# Antibody variants against a Mesorhizobium DUF995 domain-containing protein

Target, the DUF995 domain-containing protein: MAVFLLASTAPSHAESYSNLQGKGYETGKLSRGASGSLGWFVSNGEKKYFCRMRVGVAYVGNTGMVAFTSSGRQIPADRKVYENYTGGPDPSIPQLSDLKAGKPNARDVGSCGPAK

Starting antibody Fv, with heavy (HC) and light (LC) chains each numbered sequentially: VH: EVQLVESGGGLVQPGGSLRLSCAASGFSFTYSTINWVRQAPGKGLEWVGEILVLGKTSTTHYAESVKGRFTISRDDSKNSLYLQMNSLKTEDTAVYYCARQRMGGLPPPPGDTNEDPWGQGTTVTVSS VL: DIVMTQTPLSLSVTPGQPASISCKSSQSLVSYDGKNSLNWVLQKPGQSPQRLIYEGSNRDSGVPDRFSGSGSGTDFTLKISRVEAEDVGVYYCMQTYTYLTFGQGTKLEIK

Modelled complex:
């Protein structure tokens, strides 16, 4: 849809993670939602959303890496091989520990929908 | 050009063993997800197993019908994978394909055109 | 396990007419990045399978634009706007969300 200037029509029940944070919602630990997708429950104590993780790879400390499959299975990855194929270290890749602790960057988070 | 070639099929008795090969060219299997898929005569496609290869690490998973009997292994020096099939049954009779499935969480390697090739297949017949 | 249900199992089509194949999964195939983990694969007579459509709606290189994929989540459709003789074969939907699972196949024939 091309009408984003004055009235944006987002999919029903969708919220952006940045909007929820701006409203004081808190991000829980990394978990699976009702559909089985990895993500975070984001809540203000009254309303609750599930925000899907949008991360294909994550660093593990200084030397490690994991990849995530479509269903969120966590697969050990060879960081050296990955960085050789992609042209070196990428500072935009999150730390797995931050994702697990509920501390993703906004870029690491996809759509958010109502949850129970 | 990205290509997979299977080999090693043949006739074997029930209870026997056979090793199939899947040779990759135009890409390195050390940064790939490769599946074995089979097709019994006159039937549809059936998943057999996968190997997810990320450099020195690899993870394998198998269909319940072959678990404990089939093993996928790798040979980096030949850019090849093997399907070791033990304790073969008549129900294992099929054409066996290897097929690449790109991992969604990783960017494609340089020169990769987002192709998911299938090999030409190799025939396994398990018969008395 | 994810069950893929494909309908119809067989089609007989007059050349130049449209064809439509439905594929339903027992669970959502939406991956972490919002893309659909569903491919359409064609096996022409005497050949190995080949991918036509990936991520639900993207045509592979060299696939004619008369082929289109649509749908999301659990319901997917492959359409051929004008069937040609070269389109004969068996069409499979294939989920790539967790391992691989195939529909039963749809055999397309020319009348």
């Amino acid at each position: 849809m091309a009408v984003f200037l004055l009235a944006s029509t987002a999919p029903s029940h969708a919220e952006s993670y940045s909007n929820l944070q701006g409203k004081g919602y808190e991000t829980g630990k990394l978990s699976r939602g009702a559909s089985g997708s990895l993500g975070w429950f984001v809540s203000n104590g009254e309303k609750k959303y599930f925000c899907r993780m949008r991360v294909g790879v994550a660093y593990v400390g200084n030397t490690g890496m994991v990849a995530f499959t479509s269903s969120g299975r966590q697969i050990p990855a060879d960081r050296k091989v990955y960085e050789n194929y992609t042209g070196g270290p990428d500072p935009s890749i999150p730390q797995l520990s931050d994702l697990k602790a509920g501390k993703p960057n906004a870029r690491d988070v996809g759509s958010c929908g109502p949850a129970k | 050009e990205v290509q997979l070639v299977e080999s090693g099929g043949g006739l074997v008795q029930p209870g026997g063993s056979l090793r199939l090969s899947c040779a990759a060219s135009g890409f390195s299997f050390t940064y790939s997800t490769i599946n074995w898929v089979r097709q019994a005569p006159g039937k549809g496609l059936e998943w057999v197993g996968e190997i997810l290869v990320l450099g020195k690490t690899s993870t394998t998973h198998y269909a319940e019908s072959v678990k404990g009997r089939f093993t996928i292994s790798r040979d980096d020096s030949k850019n090849s994978l093997y399907l070791q099939m033990n304790s073969l049954k008549t129900e294992d009779t099929a054409v066996y394909y290897c097929a690449r499935q790109r991992m969604g969480g990783l960017p494609p390697p340089p020169g990769d055109t987002n192709e998911d090739p299938w090999g030409q297949g190799t025939t396994v017949t398990v018969s008395s | 396990d994810i069950v893929m249900t494909q309908t119809p199992l067989s089609l007989s089509v007059t050349p130049g007419q449209p064809a439509s194949i439905s594929c339903k999964s027992s669970q959502s195939l939406v991956s972490y990045d919002g893309k659909n983990s569903l491919n359409w694969v064609l096996q022409k007579p005497g050949q190995s399978p080949q991918r036509l459509i990936y991520e639900g709606s993207n045509r592979d290189s060299g696939v004619p634009d008369r082929f289109s994929g649509s749908g999301s989540g659990t319901d997917f459709t492959l359409k051929i706007s004008r069937v040609e003789a070269e389109d004969v074969g068996v069409y499979y939907c294939m989920q790539t969300y967790t391992y691989l699972t195939f529909g039963q196949g749809t055999k397309l024939e020319i009348k």

All structures and binding effects described here are computed, not measured.

## Candidate 1

What does glutamate in place of LC Thr98, in CDR-L3, do to the starting design?

Result: It is expected to enhance affinity, and this candidate becomes the parent, the design on which further changes are made. Glutamate keeps the hydrogen bond to target Ser71 and also packs against that residue, so its longer reach may improve the fit.

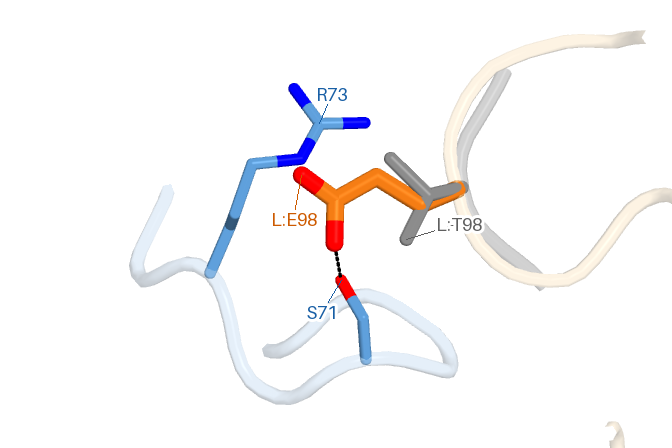
Glutamate (orange) in place of LC Thr98 (gray), with target Ser71 and Arg73 (blue). Throughout, dashed lines are the polar contacts of just the one model drawn; the description keeps to bonds found in a majority of the models.

## Candidate 2

How does alanine in place of HC Gly55, in CDR-H2, compare with the parent?

Result: The change is predicted to destabilize the complex and is dropped. Glycine only grazes target Asp78 and Val81. Alanine rests against Val81, but the backbones of HC Leu54 and Lys56 lose their hydrogen bonds to Asp78, which may outweigh the added packing.

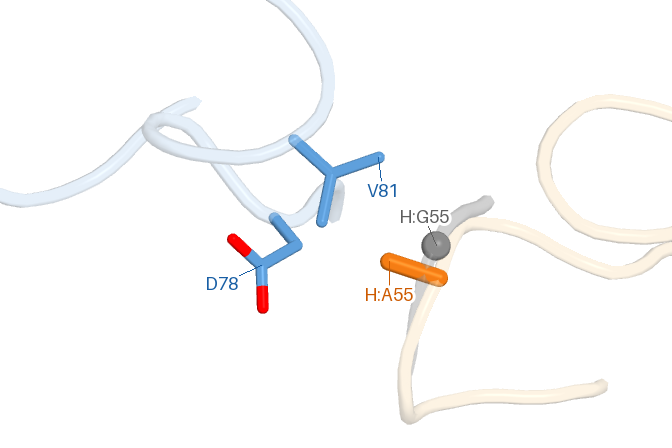
Alanine in place of HC Gly55, with target Asp78 and Val81.

## Candidate 3

What happens with phenylalanine in place of HC Leu52, also in CDR-H2?

Result: It is predicted to stabilize the complex and is carried forward. Leucine makes only glancing contact with target Thr69 and Ile75, whereas phenylalanine packs against both. The larger ring probably covers this partly nonpolar patch more fully.

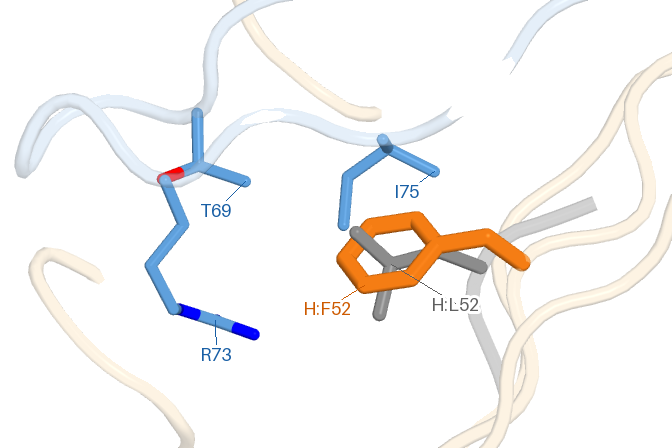
Phenylalanine in place of HC Leu52, with target Thr69, Arg73 and Ile75.

## Candidate 4

What comes of pairing phenylalanine in place of HC Tyr31 (CDR-H1) with serine in place of HC Leu54 (CDR-H2)?

Result: The pair is expected to enhance affinity greatly, and both changes enter the parent. Where tyrosine lies against target Tyr85, phenylalanine meets Val81, Tyr82 and Tyr85, a helical surface that plausibly suits a ring without a hydroxyl. Serine gives up leucine's packing with target Ile75 and Ala77 but still hydrogen-bonds to the Asp78 backbone.

Elsewhere, HC Thr30 and Pro107 gain contact with target Tyr85, HC Lys56 and Thr57 lose hydrogen bonds, and the salt bridge to target Arg73 passes from HC Glu50 to LC Glu98. Neither change can be credited alone.

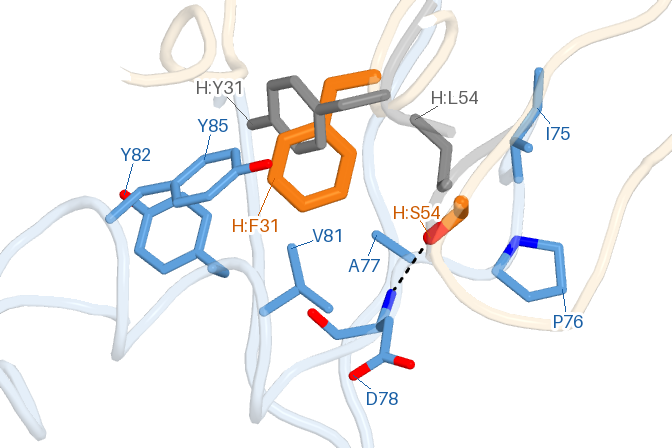
Phenylalanine in place of HC Tyr31 and serine in place of HC Leu54, with target Ile75, Asp78, Val81, Tyr82 and Tyr85.

## Candidate 5

How does tyrosine fare in place of HC Phe52?

Result: It is expected to reduce affinity, so phenylalanine stays. Both rings contact target Ile75, and tyrosine adds a hydrogen bond to the Pro76 backbone. The contacts do not explain the setback, though stripping water from the hydroxyl may cost more than the bond returns.

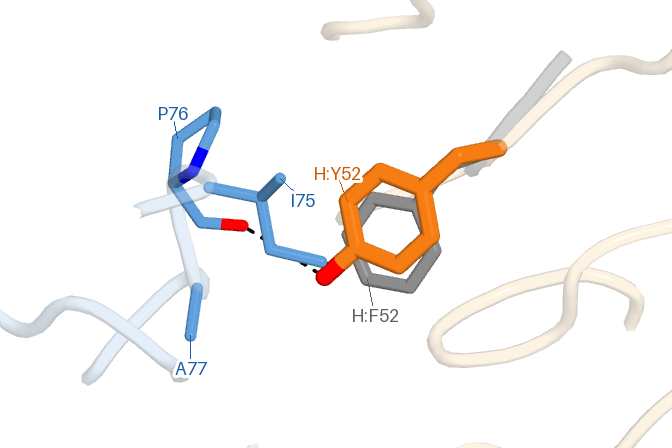
Tyrosine in place of HC Phe52, with target Ile75, Pro76 and Ala77.

## Candidate 6

What if leucine returns in place of HC Phe52?

Result: The reversal is predicted to destabilize the complex and is set aside. Leucine still contacts target Ile75, but HC Met103 leaves target Thr69, HC Ser54 switches its hydrogen bond from target Asp78 to Pro76, and the Arg73 salt bridge reverts to HC Glu50. Phenylalanine may support a better arrangement of its neighbors.

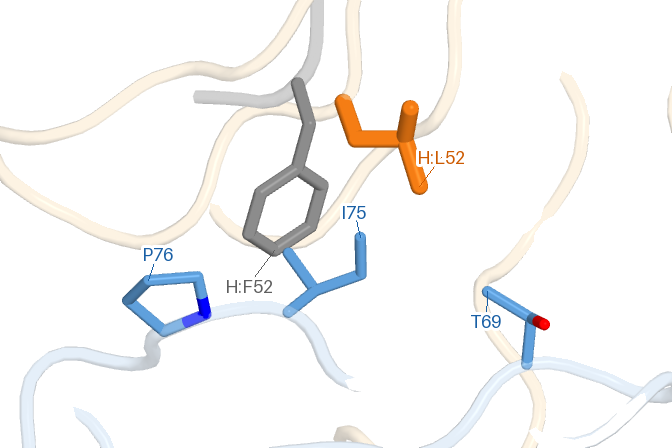
Leucine in place of HC Phe52, with target Thr69, Ile75 and Pro76.

## Candidate 7

What is the effect of phenylalanine in place of LC Tyr99, in CDR-L3?

Result: Predicted affinity is about the same, and the parent stands. Either ring lies against target Arg73, suggesting that the hydroxyl contributes little.

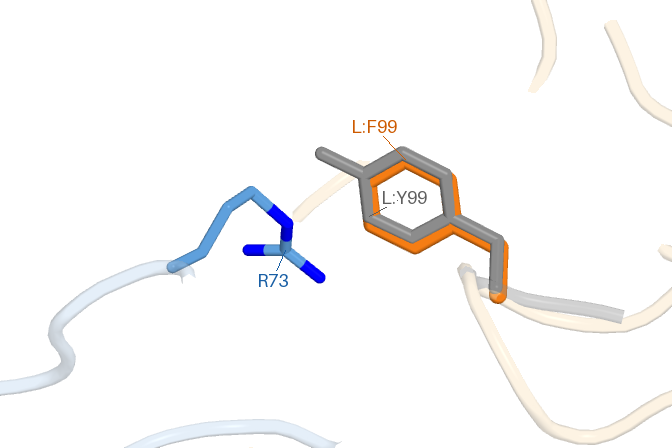
Phenylalanine in place of LC Tyr99, with target Arg73.

## Candidate 8

What does valine do in place of HC Leu106, in CDR-H3?

Result: It is expected to reduce affinity, so leucine is kept. Leucine nestles against target Ala67 and Tyr82, while valine merely brushes Val57, and HC Pro107 loses target Tyr85 and Thr86. Despite new contacts elsewhere, valine seems too short to anchor the loop.

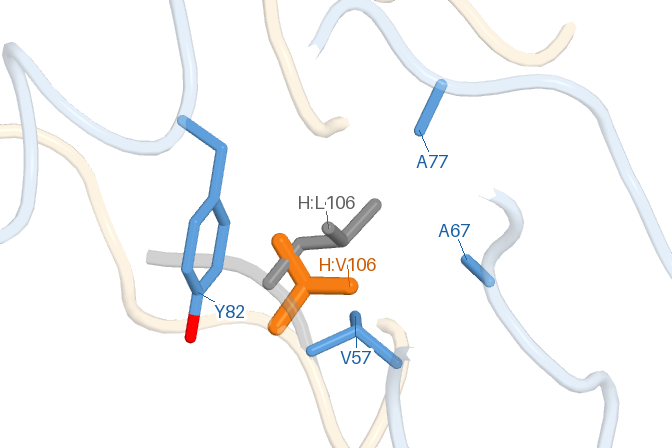
Valine in place of HC Leu106, with target Val57, Ala67, Ala77 and Tyr82.

## Candidate 9

How do isoleucine in place of HC Phe31 and arginine in place of LC Tyr97 (CDR-L3) fare together?

Result: They are predicted to destabilize the complex severely, and neither is kept. The contacts leave this unexplained: isoleucine still meets target Val81, Tyr82 and Tyr85, and arginine retains the packing with target Ser70 and Ser71 and the backbone hydrogen bond to Ser71. Losing either aromatic ring, or adding a positive charge, could be responsible.

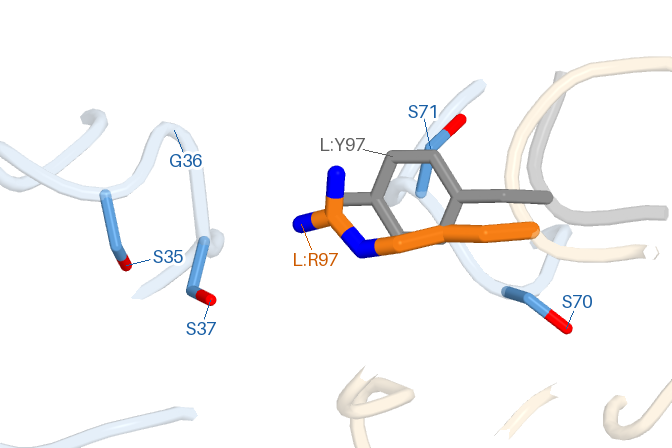
Arginine in place of LC Tyr97, with target Gly36, Ser70 and Ser71.

## Candidate 10

What happens with lysine in place of HC Gly55?

Result: The change is expected to leave affinity much as it is, and glycine remains. Lysine packs against target Asp78 and Val81, which glycine hardly reaches. Unlike alanine in an earlier parent, it costs no neighboring hydrogen bonds, so this position appears able to accept a side chain.

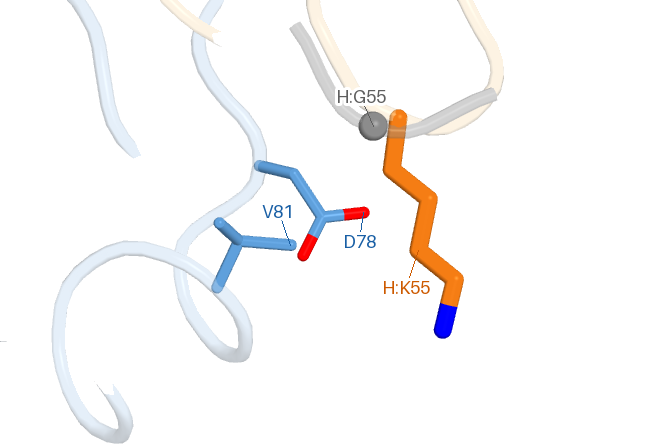
Lysine in place of HC Gly55, with target Asp78 and Val81.

## Candidate 11

How does the complex respond to arginine in place of HC Pro109, in CDR-H3?

Result: Arginine is predicted to destabilize it and is not adopted. It keeps proline's contact with target Tyr85 and adds a hydrogen bond, but HC Thr30 and Phe31 lose their hold on that tyrosine. Although LC Tyr32 gains contacts, compact, rigid proline may better let both heavy-chain loops share Tyr85.

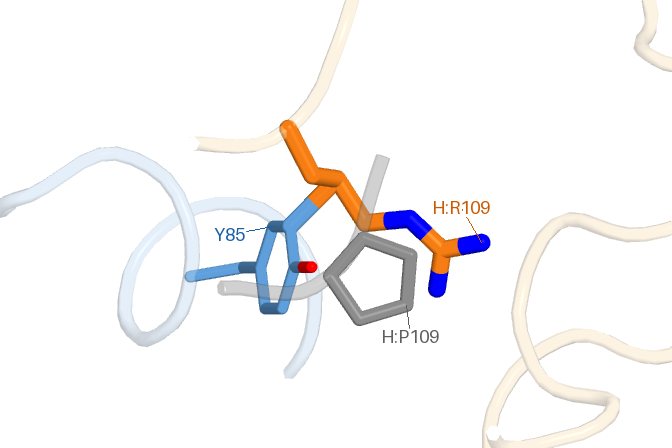
Arginine in place of HC Pro109, with target Tyr85 and the parent overlaid on the new pose.

## Candidate 12

What follows from aspartate in place of LC Tyr32, in CDR-L1?

Result: This is expected to reduce affinity, and tyrosine stays. Its ring spreads across target Arg54, Val55, Gly56 and Thr69. Aspartate instead hydrogen-bonds to the target backbone at Ser70 and Gly72, while LC Ser31 loses its bond to Ser70. The new polar contacts apparently cannot replace the broad packing.

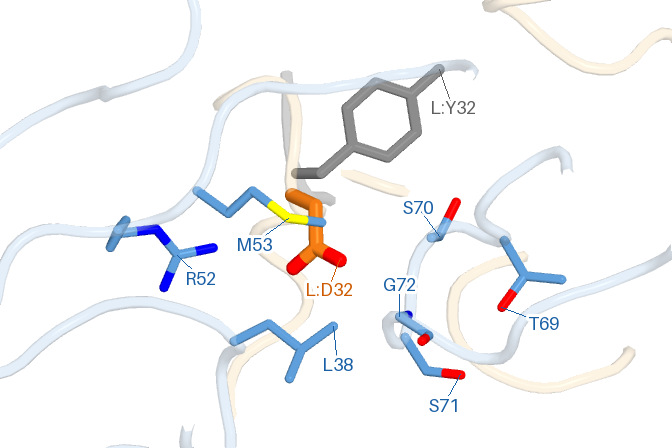
Aspartate in place of LC Tyr32, with target Thr69, Ser70 and Gly72.

## Candidate 13

What about leucine in place of HC Pro108, in CDR-H3?

Result: The complex is predicted to be about as stable as before, and the parent is retained. Both residues only skim target Tyr85, which probably explains the indifference.

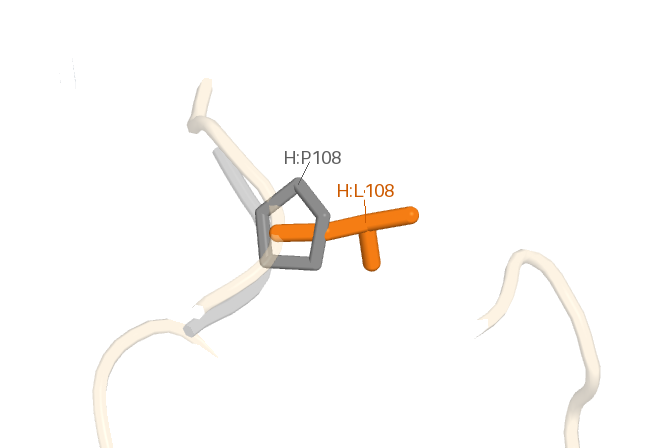
Leucine in place of HC Pro108, with no target residue near enough to show.

## Candidate 14

How does aspartate fare in place of HC Phe31?

Result: It is predicted to destabilize the complex and is discarded. Phenylalanine's packing with target Val81, Tyr82 and Tyr85 dwindles to faint contact with Val81 and Tyr85. HC Thr30, Leu106 and Pro107 also lose contacts with the helix. A short, charged side chain seems poorly suited to this largely hydrophobic surface.

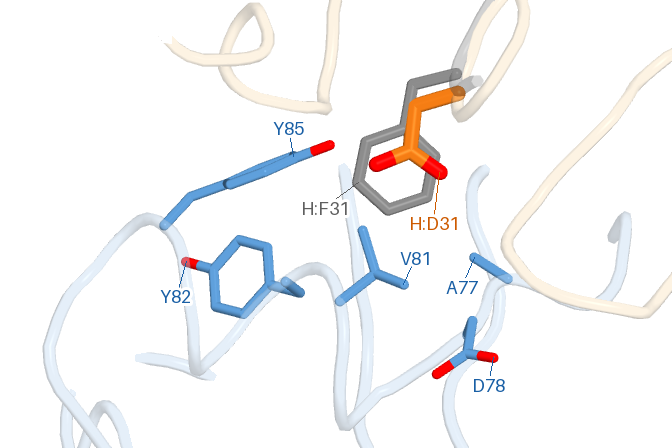
Aspartate in place of HC Phe31, with target Val81, Tyr82 and Tyr85.

## Candidate 15

What does serine do in place of LC Thr96, in CDR-L3?

Result: Expected affinity is essentially unchanged, so threonine remains. Each makes only marginal contact with target Ser70, and threonine's extra methyl group likely matters little.

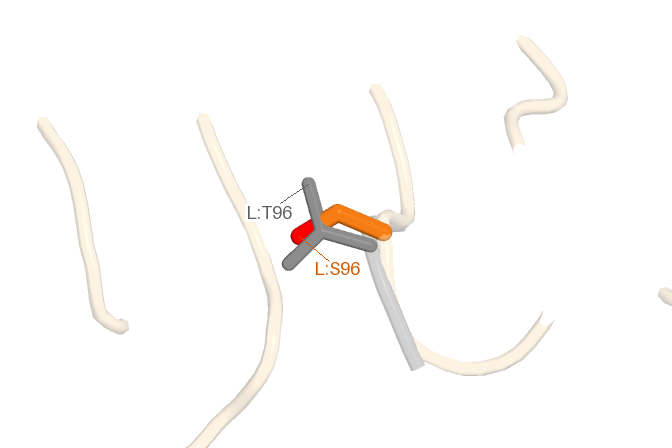
Serine in place of LC Thr96, with no target residue close enough to draw.

## Candidate 16

What is the combined effect of glycine in place of HC Phe31 and leucine in place of HC Gly105 (CDR-H3)?

Result: Together they are expected to reduce affinity sharply, and both are dropped. Without its ring, position 31 has no lasting contact with the target. Leucine, like the glycine it replaces, only grazes the surface around target Gly56 and Val57. HC Leu106 also loses target Ala67, and HC Pro107 loses target Tyr85. The missing ring is a plausible contributor, but the two effects cannot be separated.

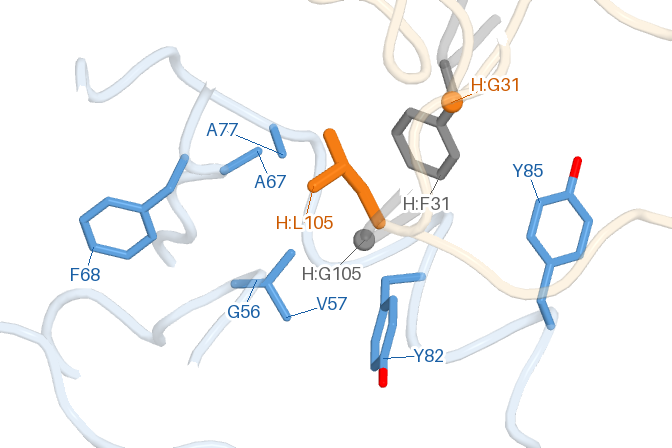
Glycine in place of HC Phe31 and leucine in place of HC Gly105, with target Gly56, Val57, Phe68, Tyr82 and Tyr85.

## Candidate 17

What comes of isoleucine in place of HC Thr59 (CDR-H2) with leucine in place of HC Pro110 (CDR-H3)?

Result: The pair is predicted to destabilize the complex, and the parent stands. Isoleucine packs against target Pro76, which threonine scarcely reaches. However, position 110 slips to faint contact with target Tyr85, and HC Pro109 loses its packing there. Those losses may outweigh the gain, though neither change is tested alone.

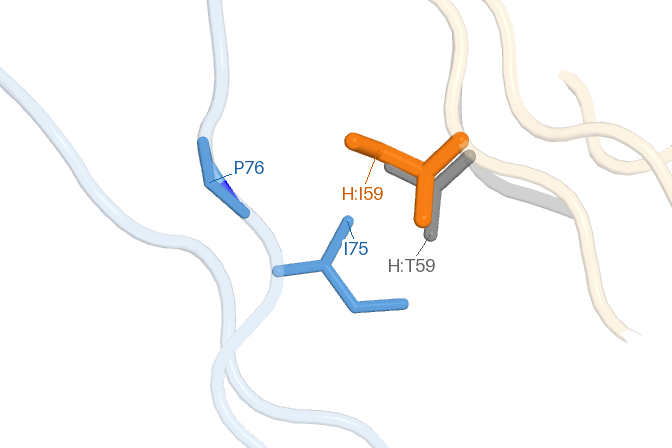
Isoleucine in place of HC Thr59, with target Ile75 and Pro76.

## Which design comes out best?

Candidate 4 is the best overall, with predicted affinity far above that of the starting design. It carries LC Glu98 and HC Phe31, Phe52 and Ser54.

Its sequence: VH: EVQLVESGGGLVQPGGSLRLSCAASGFSFTFSTINWVRQAPGKGLEWVGEIFVSGKTSTTHYAESVKGRFTISRDDSKNSLYLQMNSLKTEDTAVYYCARQRMGGLPPPPGDTNEDPWGQGTTVTVSS VL: DIVMTQTPLSLSVTPGQPASISCKSSQSLVSYDGKNSLNWVLQKPGQSPQRLIYEGSNRDSGVPDRFSGSGSGTDFTLKISRVEAEDVGVYYCMQTYEYLTFGQGTKLEIK

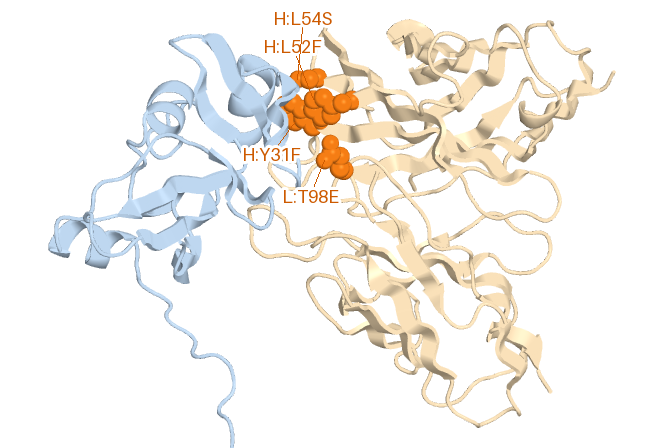
The final complex, with the target pale blue, the antibody pale orange and side chains that differ from the start as orange spheres.

## What does this target want from a binder?

The predictions favor nonpolar cover for the target helix bearing Val81, Tyr82 and Tyr85: phenylalanine at HC 31, leucine's reach at HC 106, and the prolines at HC 107, 109 and 110. Against target Ile75, they prefer phenylalanine at HC 52 to leucine or tyrosine, with HC Ser54 bonding to the target backbone nearby.

On the light chain, they favor tyrosine at LC 32 over the target's Arg54 to Gly56 loop, and glutamate at LC 98 beside target Ser71 and Arg73, flanked by aromatic rings at LC 97 and 99. The peripheral positions HC 108 and LC 96 tolerate the changes tried.

The predictions argue against trading broad ring contacts for aspartate, shortening HC Leu106, or disturbing the packing around target Tyr85, even in exchange for a new hydrogen bond.